# Side-chain replacements in a nanobody against a CesT family chaperone

Target, a CesT family type III secretion system chaperone from Enterobacterales: MMRSDKILKEFGNHIGVRNMIFDHQRSCSLMINKDNVIIINDIQDTSIMISCIIGPVSKQQISDSKTAMELLSMNMLFAAENGPYVGYEPNSSALVLSVTNNHEEMSPLIMESQISYLLQNKQHVTSTLAERGINLI

Starting nanobody (VHH): EVQLVESGGGLVQPGGSLRLSCAASDYISSIFAVGWYRQAPGKGREFVAAIRDDGSTNYADSVKGRFTISRDNSKNTVYLQMNSLRAEDTAVYYCAAVKGPGSRKDYWGQGTQVTVSS

Structure prediction before any mutation:
């Protein structure tokens, strides 16, 4: 019984999902509002990483320097506000927003606030890219 | 910094009612979420109910239909109305809060005892 297992179980009770457990890869997935995939990862029982999938991106889009520069610029703004970080996951060809927290200070209310923040920023990232002519699938 | 003070606990017979209050040092309308938790002797802390700044609520299955969480911004207080109380509801009840989306810290009250005994 790791601390991260207890945290996930408590969070499950908080949102009404019984018996939330990490799989063999120490990952747990949630679907929120049919469209939003949230992934919770245990990082060696030291940290909890919470991620939101923004959406798939084509190889041509991610190879475009305009797209890379926009993502890098967003990360600088996020860093200044102690916000999430944007990443590219090449195996699934997806953009991902993530936050990582020390599991010693994690609680169900904090997890919910972080997830809400990720979902708000998913909309912000998508809109910002679209305003600059970068439309995700 | 948010300070939370619970009140309204006590001794009550099965089937009875109690209303718990959680008074906050900050404006409750500026707080993202407030939750109630409980801990019985020798058991882990469990979720009871939560209310968010948009008014949405959720409840543990064990209390649905019996407990109601609400807030009164004019009194800067969140309430937990507990009806049809059972012996298994006996616990120390804590309120907890997070100030905003993306918050990395929560705040907890000291707890109030609820005892359901015939």
């Amino acid at each position: 019984m790791m601390r991260s297992d207890k945290i996930l179980k408590e969070f499950g009770n908080h949102i009404g999902v019984r018996n939330m457990i990490f799989d063999h890869q120490r990952s747990c997935s949630l679907m929120i509002n049919k469209d939003n995939v949230i992934i919770i990862n245990d990082i060696q029982d030291t940290s909890i990483m919470i991620s939101c999938i923004i959406g798939p991106v084509s190889k041509q889009q991610i190879s475009d320097s305009k797209t890379a520069m926009e993502l890098l610029s967003m990360n600088m703004l996020f860093a200044a506000e102690n916000g999430p970080y944007v990443g590219y996951e090449p195996n699934s060809s997806a953009l991902v927003l993530s936050v990582t927290n020390n599991h010693e200070e994690m609680s169900p209310l904090i997890m919910e606030s972080q997830i809400s923040y990720l979902l708000q920023n998913k909309q912000h990232v998508t809109s910002t890219l679209a305003e600059r002519g970068i439309n995700l699938i | 910094e948010v300070q939370l003070v619970e009140s309204g606990g006590g001794l009550v017979q099965p089937g009875g009612s109690l209303r718990l209050s959680c008074a906050a040092s900050d404006y409750i309308s500026s707080i993202f979420a407030v939750g109630w938790y409980r801990q019985a002797p020798g058991k882990g802390r469990e979720f009871v109910a939560a209310i968010r700044d948009d008014g949405s609520t959720n409840y543990a299955d064990s209390v649905k239909g019996r407990f109601t969480i609400s807030r009164d911004n004019s009194k800067n207080t969140v309430y937990l109305q507990m009806n049809s109380l059972r012996a298994e509801d006996t616990a120390v009840y804590y309120c907890a809060a997070v100030k905003g989306p993306g918050s990395r810290k929560d705040y907890w009250g000291q707890g109030t005892q609820v005892t359901v005994s015939s």

The site centers on target helical residues L109, I110, E112, S113, Q114, S116 and Y117. Binder F32, Y37 and V98 rest against this stretch, R52 forms a salt bridge to it, and the CDR3 backbone supplies hydrogen bonds. The binder framework also reaches target N13, H14 and R18. Numbering is sequential along each chain, not an antibody scheme. All structures and outcomes are a model's predictions rather than laboratory measurements.

## G100->N and P101->R

With G100->N and P101->R in CDR3, the binder is predicted to grip the target better. R101 keeps proline's contact with target Y117 and adds packing and a hydrogen bond with S116, while N100, like glycine, only grazes target S113. The replacements are not tested separately, and both are carried forward.

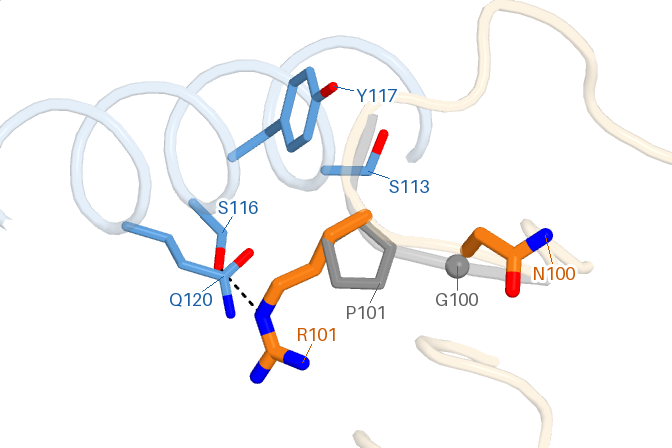
G100->N and P101->R, with old side chains gray, new ones orange, and target S113, S116, Y117 and Q120 blue. The close-ups each come from a single predicted structure, whose polar contacts are dashed; the description keeps to bonds found in a majority of the models.

## N100->Q and K105->G

Together, N100->Q and K105->G destabilize the modelled complex. These CDR3 positions only skim target S113 and I110, before and after, so their own contacts explain little. Nearby, binder S103 loses its backbone hydrogen bond to target S113, perhaps because the loop shifts.

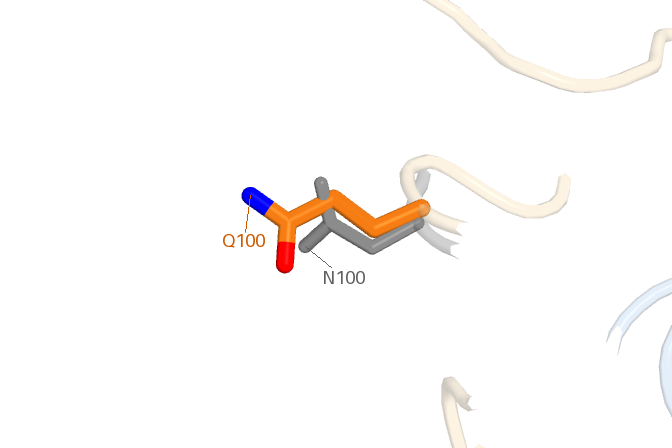
N100->Q, with no target residue near enough to draw.

## R104->S and D106->T

Were the binder to take on R104->S and D106->T, the expected result would be a large loss of binding. In CDR3, R104 hydrogen-bonds to target N82 and N101, while D106 bonds to target S107 and lies against I110. The neutral replacements retain only glancing contacts, plausibly lacking the reach or charge these bonds need.

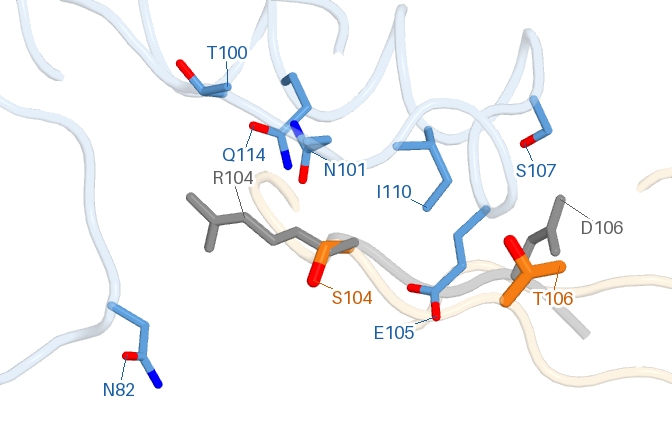
R104->S and D106->T with target N82, T100, N101, E105, S107, I110 and Q114.

## G102->S

With G102->S, the binder is predicted to hold the target less firmly. Serine meets target Y117, but the backbone hydrogen bonds from CDR3 positions 102 and 103 to target S113 and Q114 disappear. Glycine, having no side chain, probably permits the close approach they require.

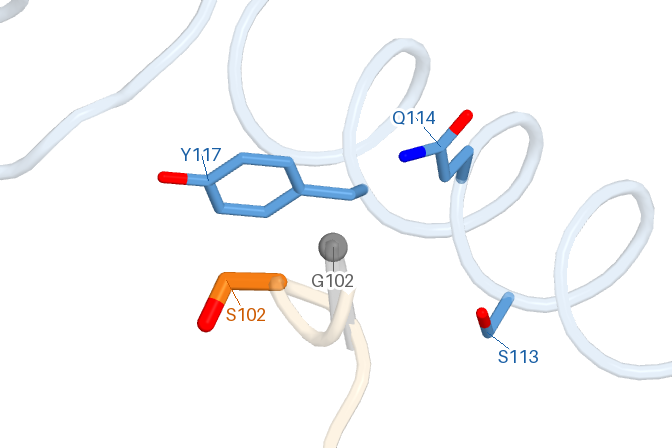
G102->S with target S113, Q114 and Y117.

## F32->T and R101->W

With F32->T and R101->W, the modelled grip is far worse. In CDR1, the small threonine gives up phenylalanine's contacts with target E112, S113 and S116. Binder W101 now covers those residues, but lacks arginine's hydrogen bond to target S116 and its contact with Y117.

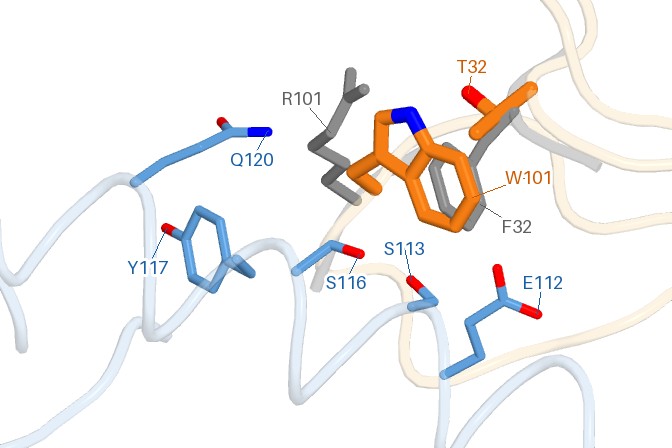
F32->T and R101->W with target E112, S113, S116, Y117 and Q120.

## S103->D

S103->D leaves the predicted stability of the complex about the same. This CDR3 residue keeps its hydrogen bond to target S113, though not to Q114. It bonds through its backbone, which may explain the tolerance. The best design so far retains serine.

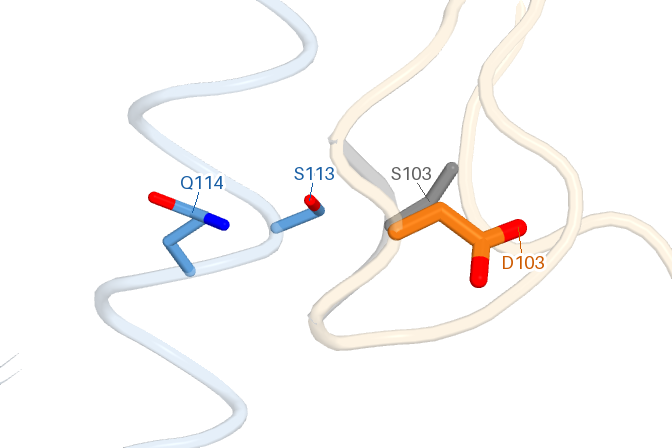
S103->D with target S113 and Q114.

## A96->V and G102->S

Adopting A96->V and G102->S would bring a large predicted loss of binding. At the base of CDR3, valine meets target L109 more fully than alanine, while S102 again trades backbone bonds for contact with target Y117. The pair fares worse than G102->S alone, suggesting that valine adds a cost despite its extra contact.

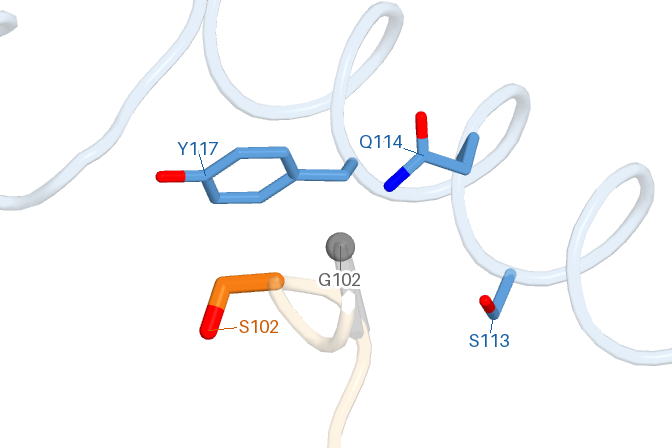
G102->S with target S113, Q114 and Y117.

## A33->P and G102->L

With A33->P and G102->L, the binder is expected to hold the target far less firmly. P33 in CDR1 settles against target L109, and L102 against target G83, P84, V99, Q114 and Y117. This added packing apparently cannot compensate for losses that include glycine's backbone bonds and binder F32's contacts with target E112 and S113.

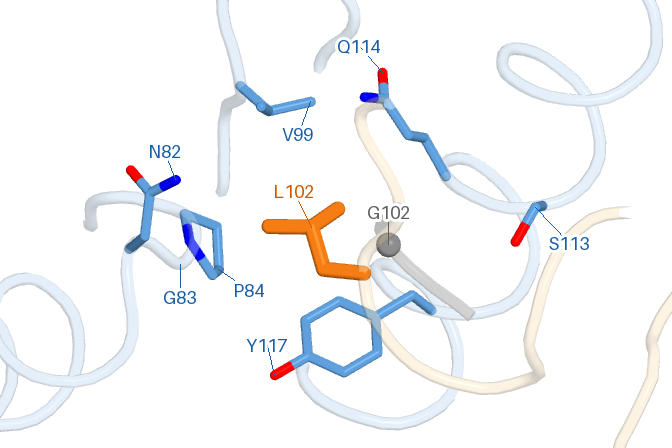
G102->L with target N82, G83, P84, V99, S113, Q114 and Y117.

## A33->M

With A33->M, the binder is predicted to grip the target better. Alanine scarcely reaches target L109, whereas methionine lies against both L109 and E112. Its long, flexible, nonpolar side chain probably fills spare room beside the helix, although binder F32 and R52 lose their packing against target E112. M33 is carried forward.

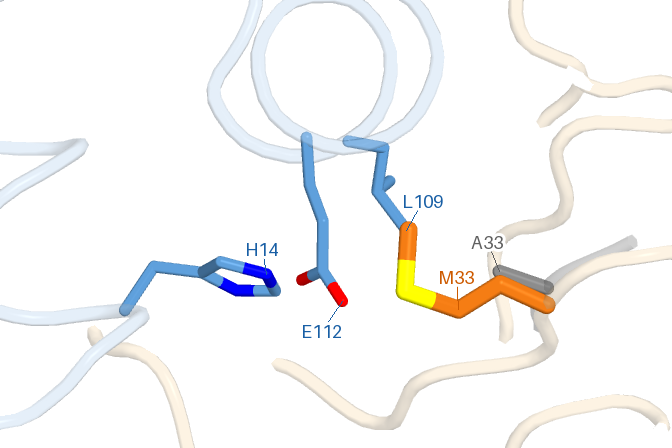
A33->M with target H14, L109 and E112.

## R52->Q and V98->E

R52->Q and V98->E strongly destabilize the modelled complex. CDR2 loses its salt bridge to target E112, and a charge replaces the CDR3 valine that sat against target L109 and S113. The binder adopts a different pose, with E98 pairing with target R132 near the like-charged E131. Either replacement could disfavor the original pose.

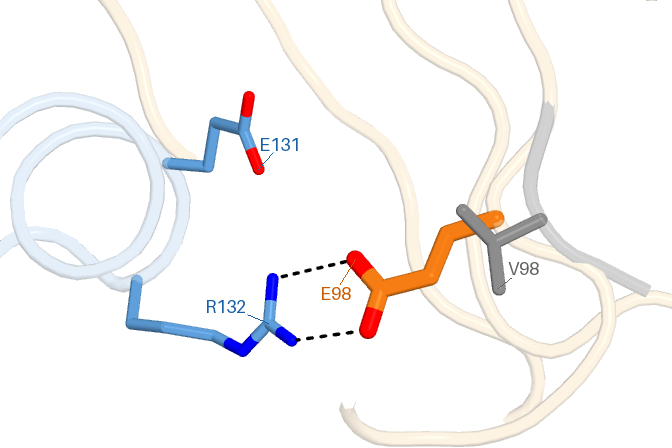
V98->E with target E131 and R132, the old binder laid onto the new pose.

## S103->L and D106->I

Were the binder to acquire S103->L and D106->I, predicted binding would fall sharply. No reliable pose emerges, so the new contacts cannot be read. Isoleucine cannot reproduce aspartate's side-chain hydrogen bond to target S107, which may contribute.

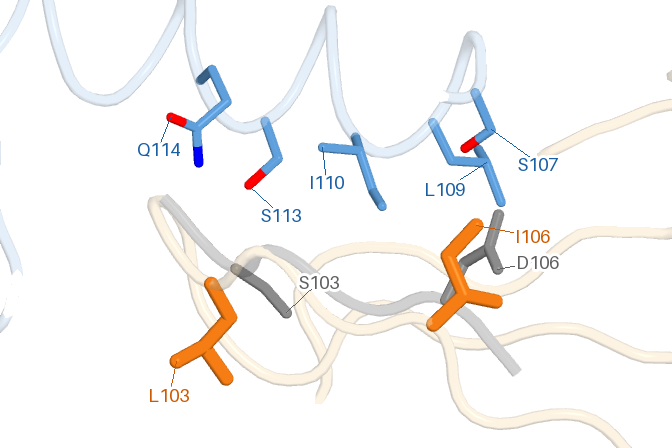
S103->L and D106->I with target S107, L109, I110, S113 and Q114.

## K105->V and D106->T

With K105->V and D106->T, the computed hold on the target is far weaker. Position 105 remains marginal, while T106 loses the bond to target S107 and close contact with I110. Binder R104 also loses its bond to the target T100 backbone. Aspartate may anchor this end of CDR3, though its replacement is not isolated.

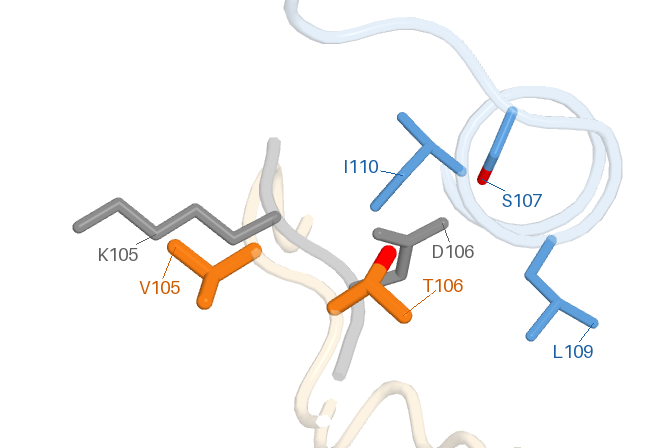
K105->V and D106->T with target S107, L109 and I110.

## A96->Y and S103->N

With A96->Y and S103->N, the predicted grip is far worse, and the binder cannot be placed with confidence. Tyrosine may be too bulky where alanine sits beside target L109, but no dependable contacts confirm this or exclude a role for asparagine.

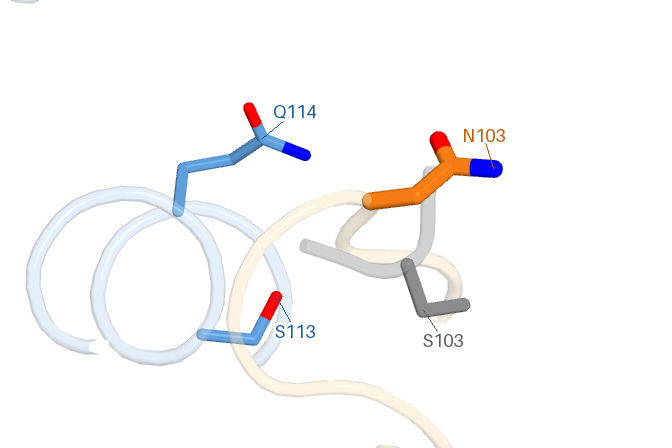
S103->N with target S113 and Q114, the variant laid onto the earlier design's pose.

## G35->A and S103->A

G35->A and S103->A stabilize the modelled complex. In CDR1, A35 brushes target H14 and L109, where glycine made no steady contact. A103 preserves the backbone bonds to target S113 and Q114, although binder G102 loses its bond to the latter. These small changes do not clearly explain the gain. Both replacements are carried forward.

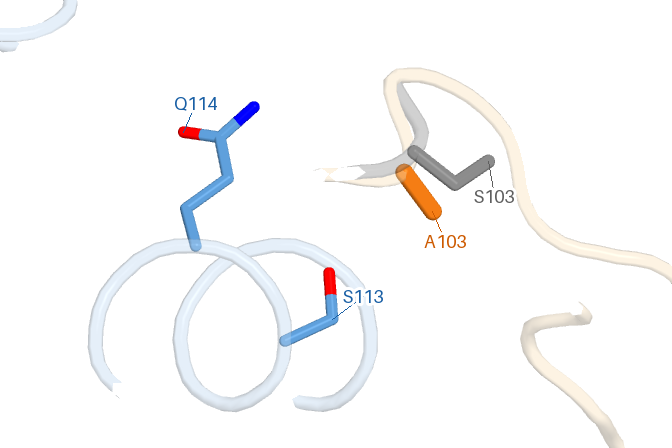
S103->A with target S113 and Q114.

## G102->S and R104->K

Taking on G102->S and R104->K would lower predicted binding. Serine again meets target Y117 at the expense of the backbone bond to S113. Lysine keeps the positive charge but loses the hydrogen bonds to target N82, T100 and N101, which probably depend on arginine's broad guanidinium group.

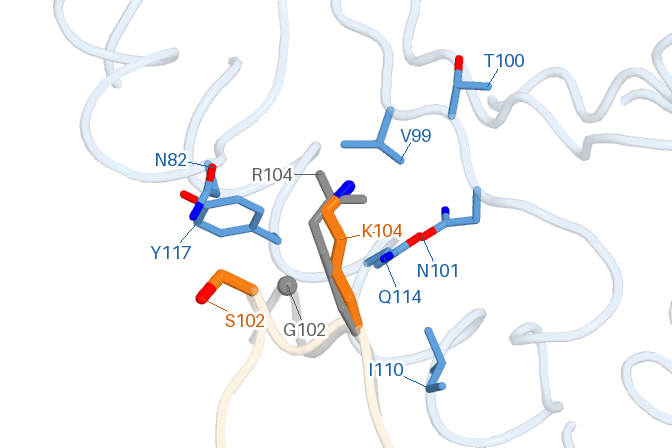
G102->S and R104->K with target N82, V99, T100, N101, I110, Q114 and Y117.

## G102->S

With G102->S alone, the binder is expected to hold the target less firmly than the best design so far. Binder positions 102 and 103 both lose their backbone bonds to target S113, despite serine's contact with target Y117. Because serine suffices for a loss, the separate cost of R104->K remains uncertain.

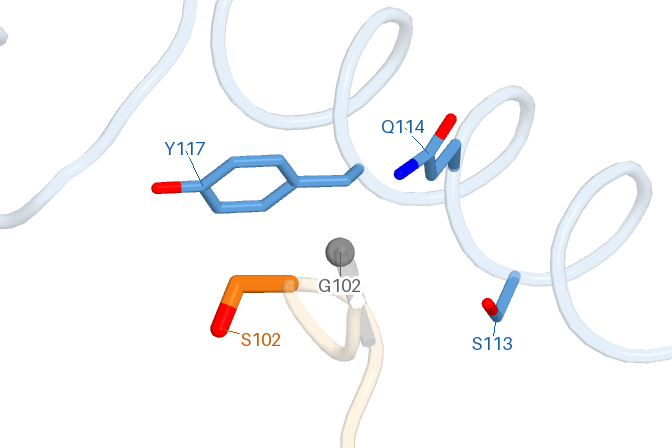
G102->S with target S113, Q114 and Y117.

## F32->L and A103->R

With F32->L and A103->R, the modelled grip is worse. Leucine keeps contact with target S113 but not S116, while R103 retains the backbone bonds. Losing the broad aromatic ring is a plausible cause, although arginine may also contribute.

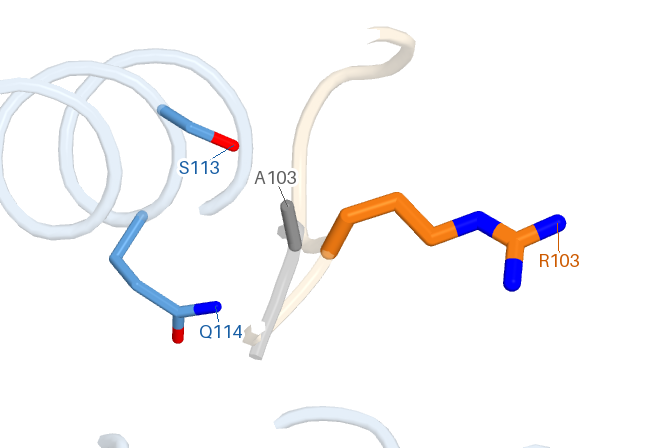
A103->R with target S113 and Q114.

## A33->M, G35->A, G100->N, P101->R and S103->A

The best design overall combines these replacements. It is predicted to bind far better than the starting nanobody, with a confidently modelled interface.

Final sequence: EVQLVESGGGLVQPGGSLRLSCAASDYISSIFMVAWYRQAPGKGREFVAAIRDDGSTNYADSVKGRFTISRDNSKNTVYLQMNSLRAEDTAVYYCAAVKNRGARKDYWGQGTQVTVSS

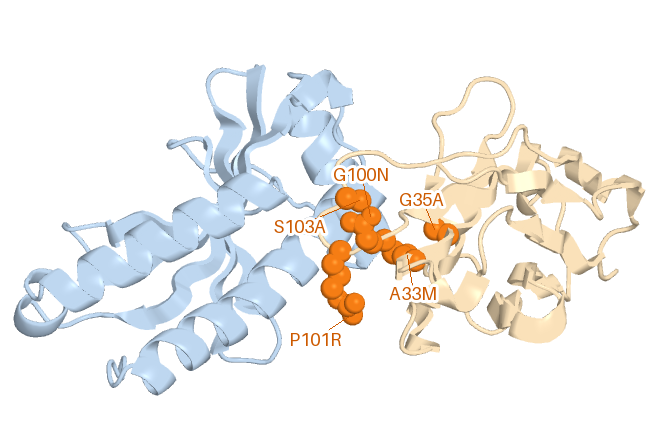
The final complex, with the target pale blue, the binder pale orange and side chains that differ from the start as orange spheres.

The predictions favor nonpolar cover for the target helix around L109 to S116: an aromatic ring at binder position 32, methionine at 33 and valine at 98, with small alanines at 35 and 96. Binder Y37, F47, N58 and D61, never varied, secure the patch formed by target N13, H14 and R18.

In CDR3, they favor glycine at 102 and a small residue at 103, bonding through the backbone to target S113 and Q114. The favored polar contacts, inferred from paired replacements, join binder R52 to target E112, R101 to target S116, R104 to target N82, T100 and N101, and D106 to target S107. Designs fare worse when they add a side chain at 102, enlarge 96, charge 98, shrink 32 or remove these polar anchors, even where new packing appears.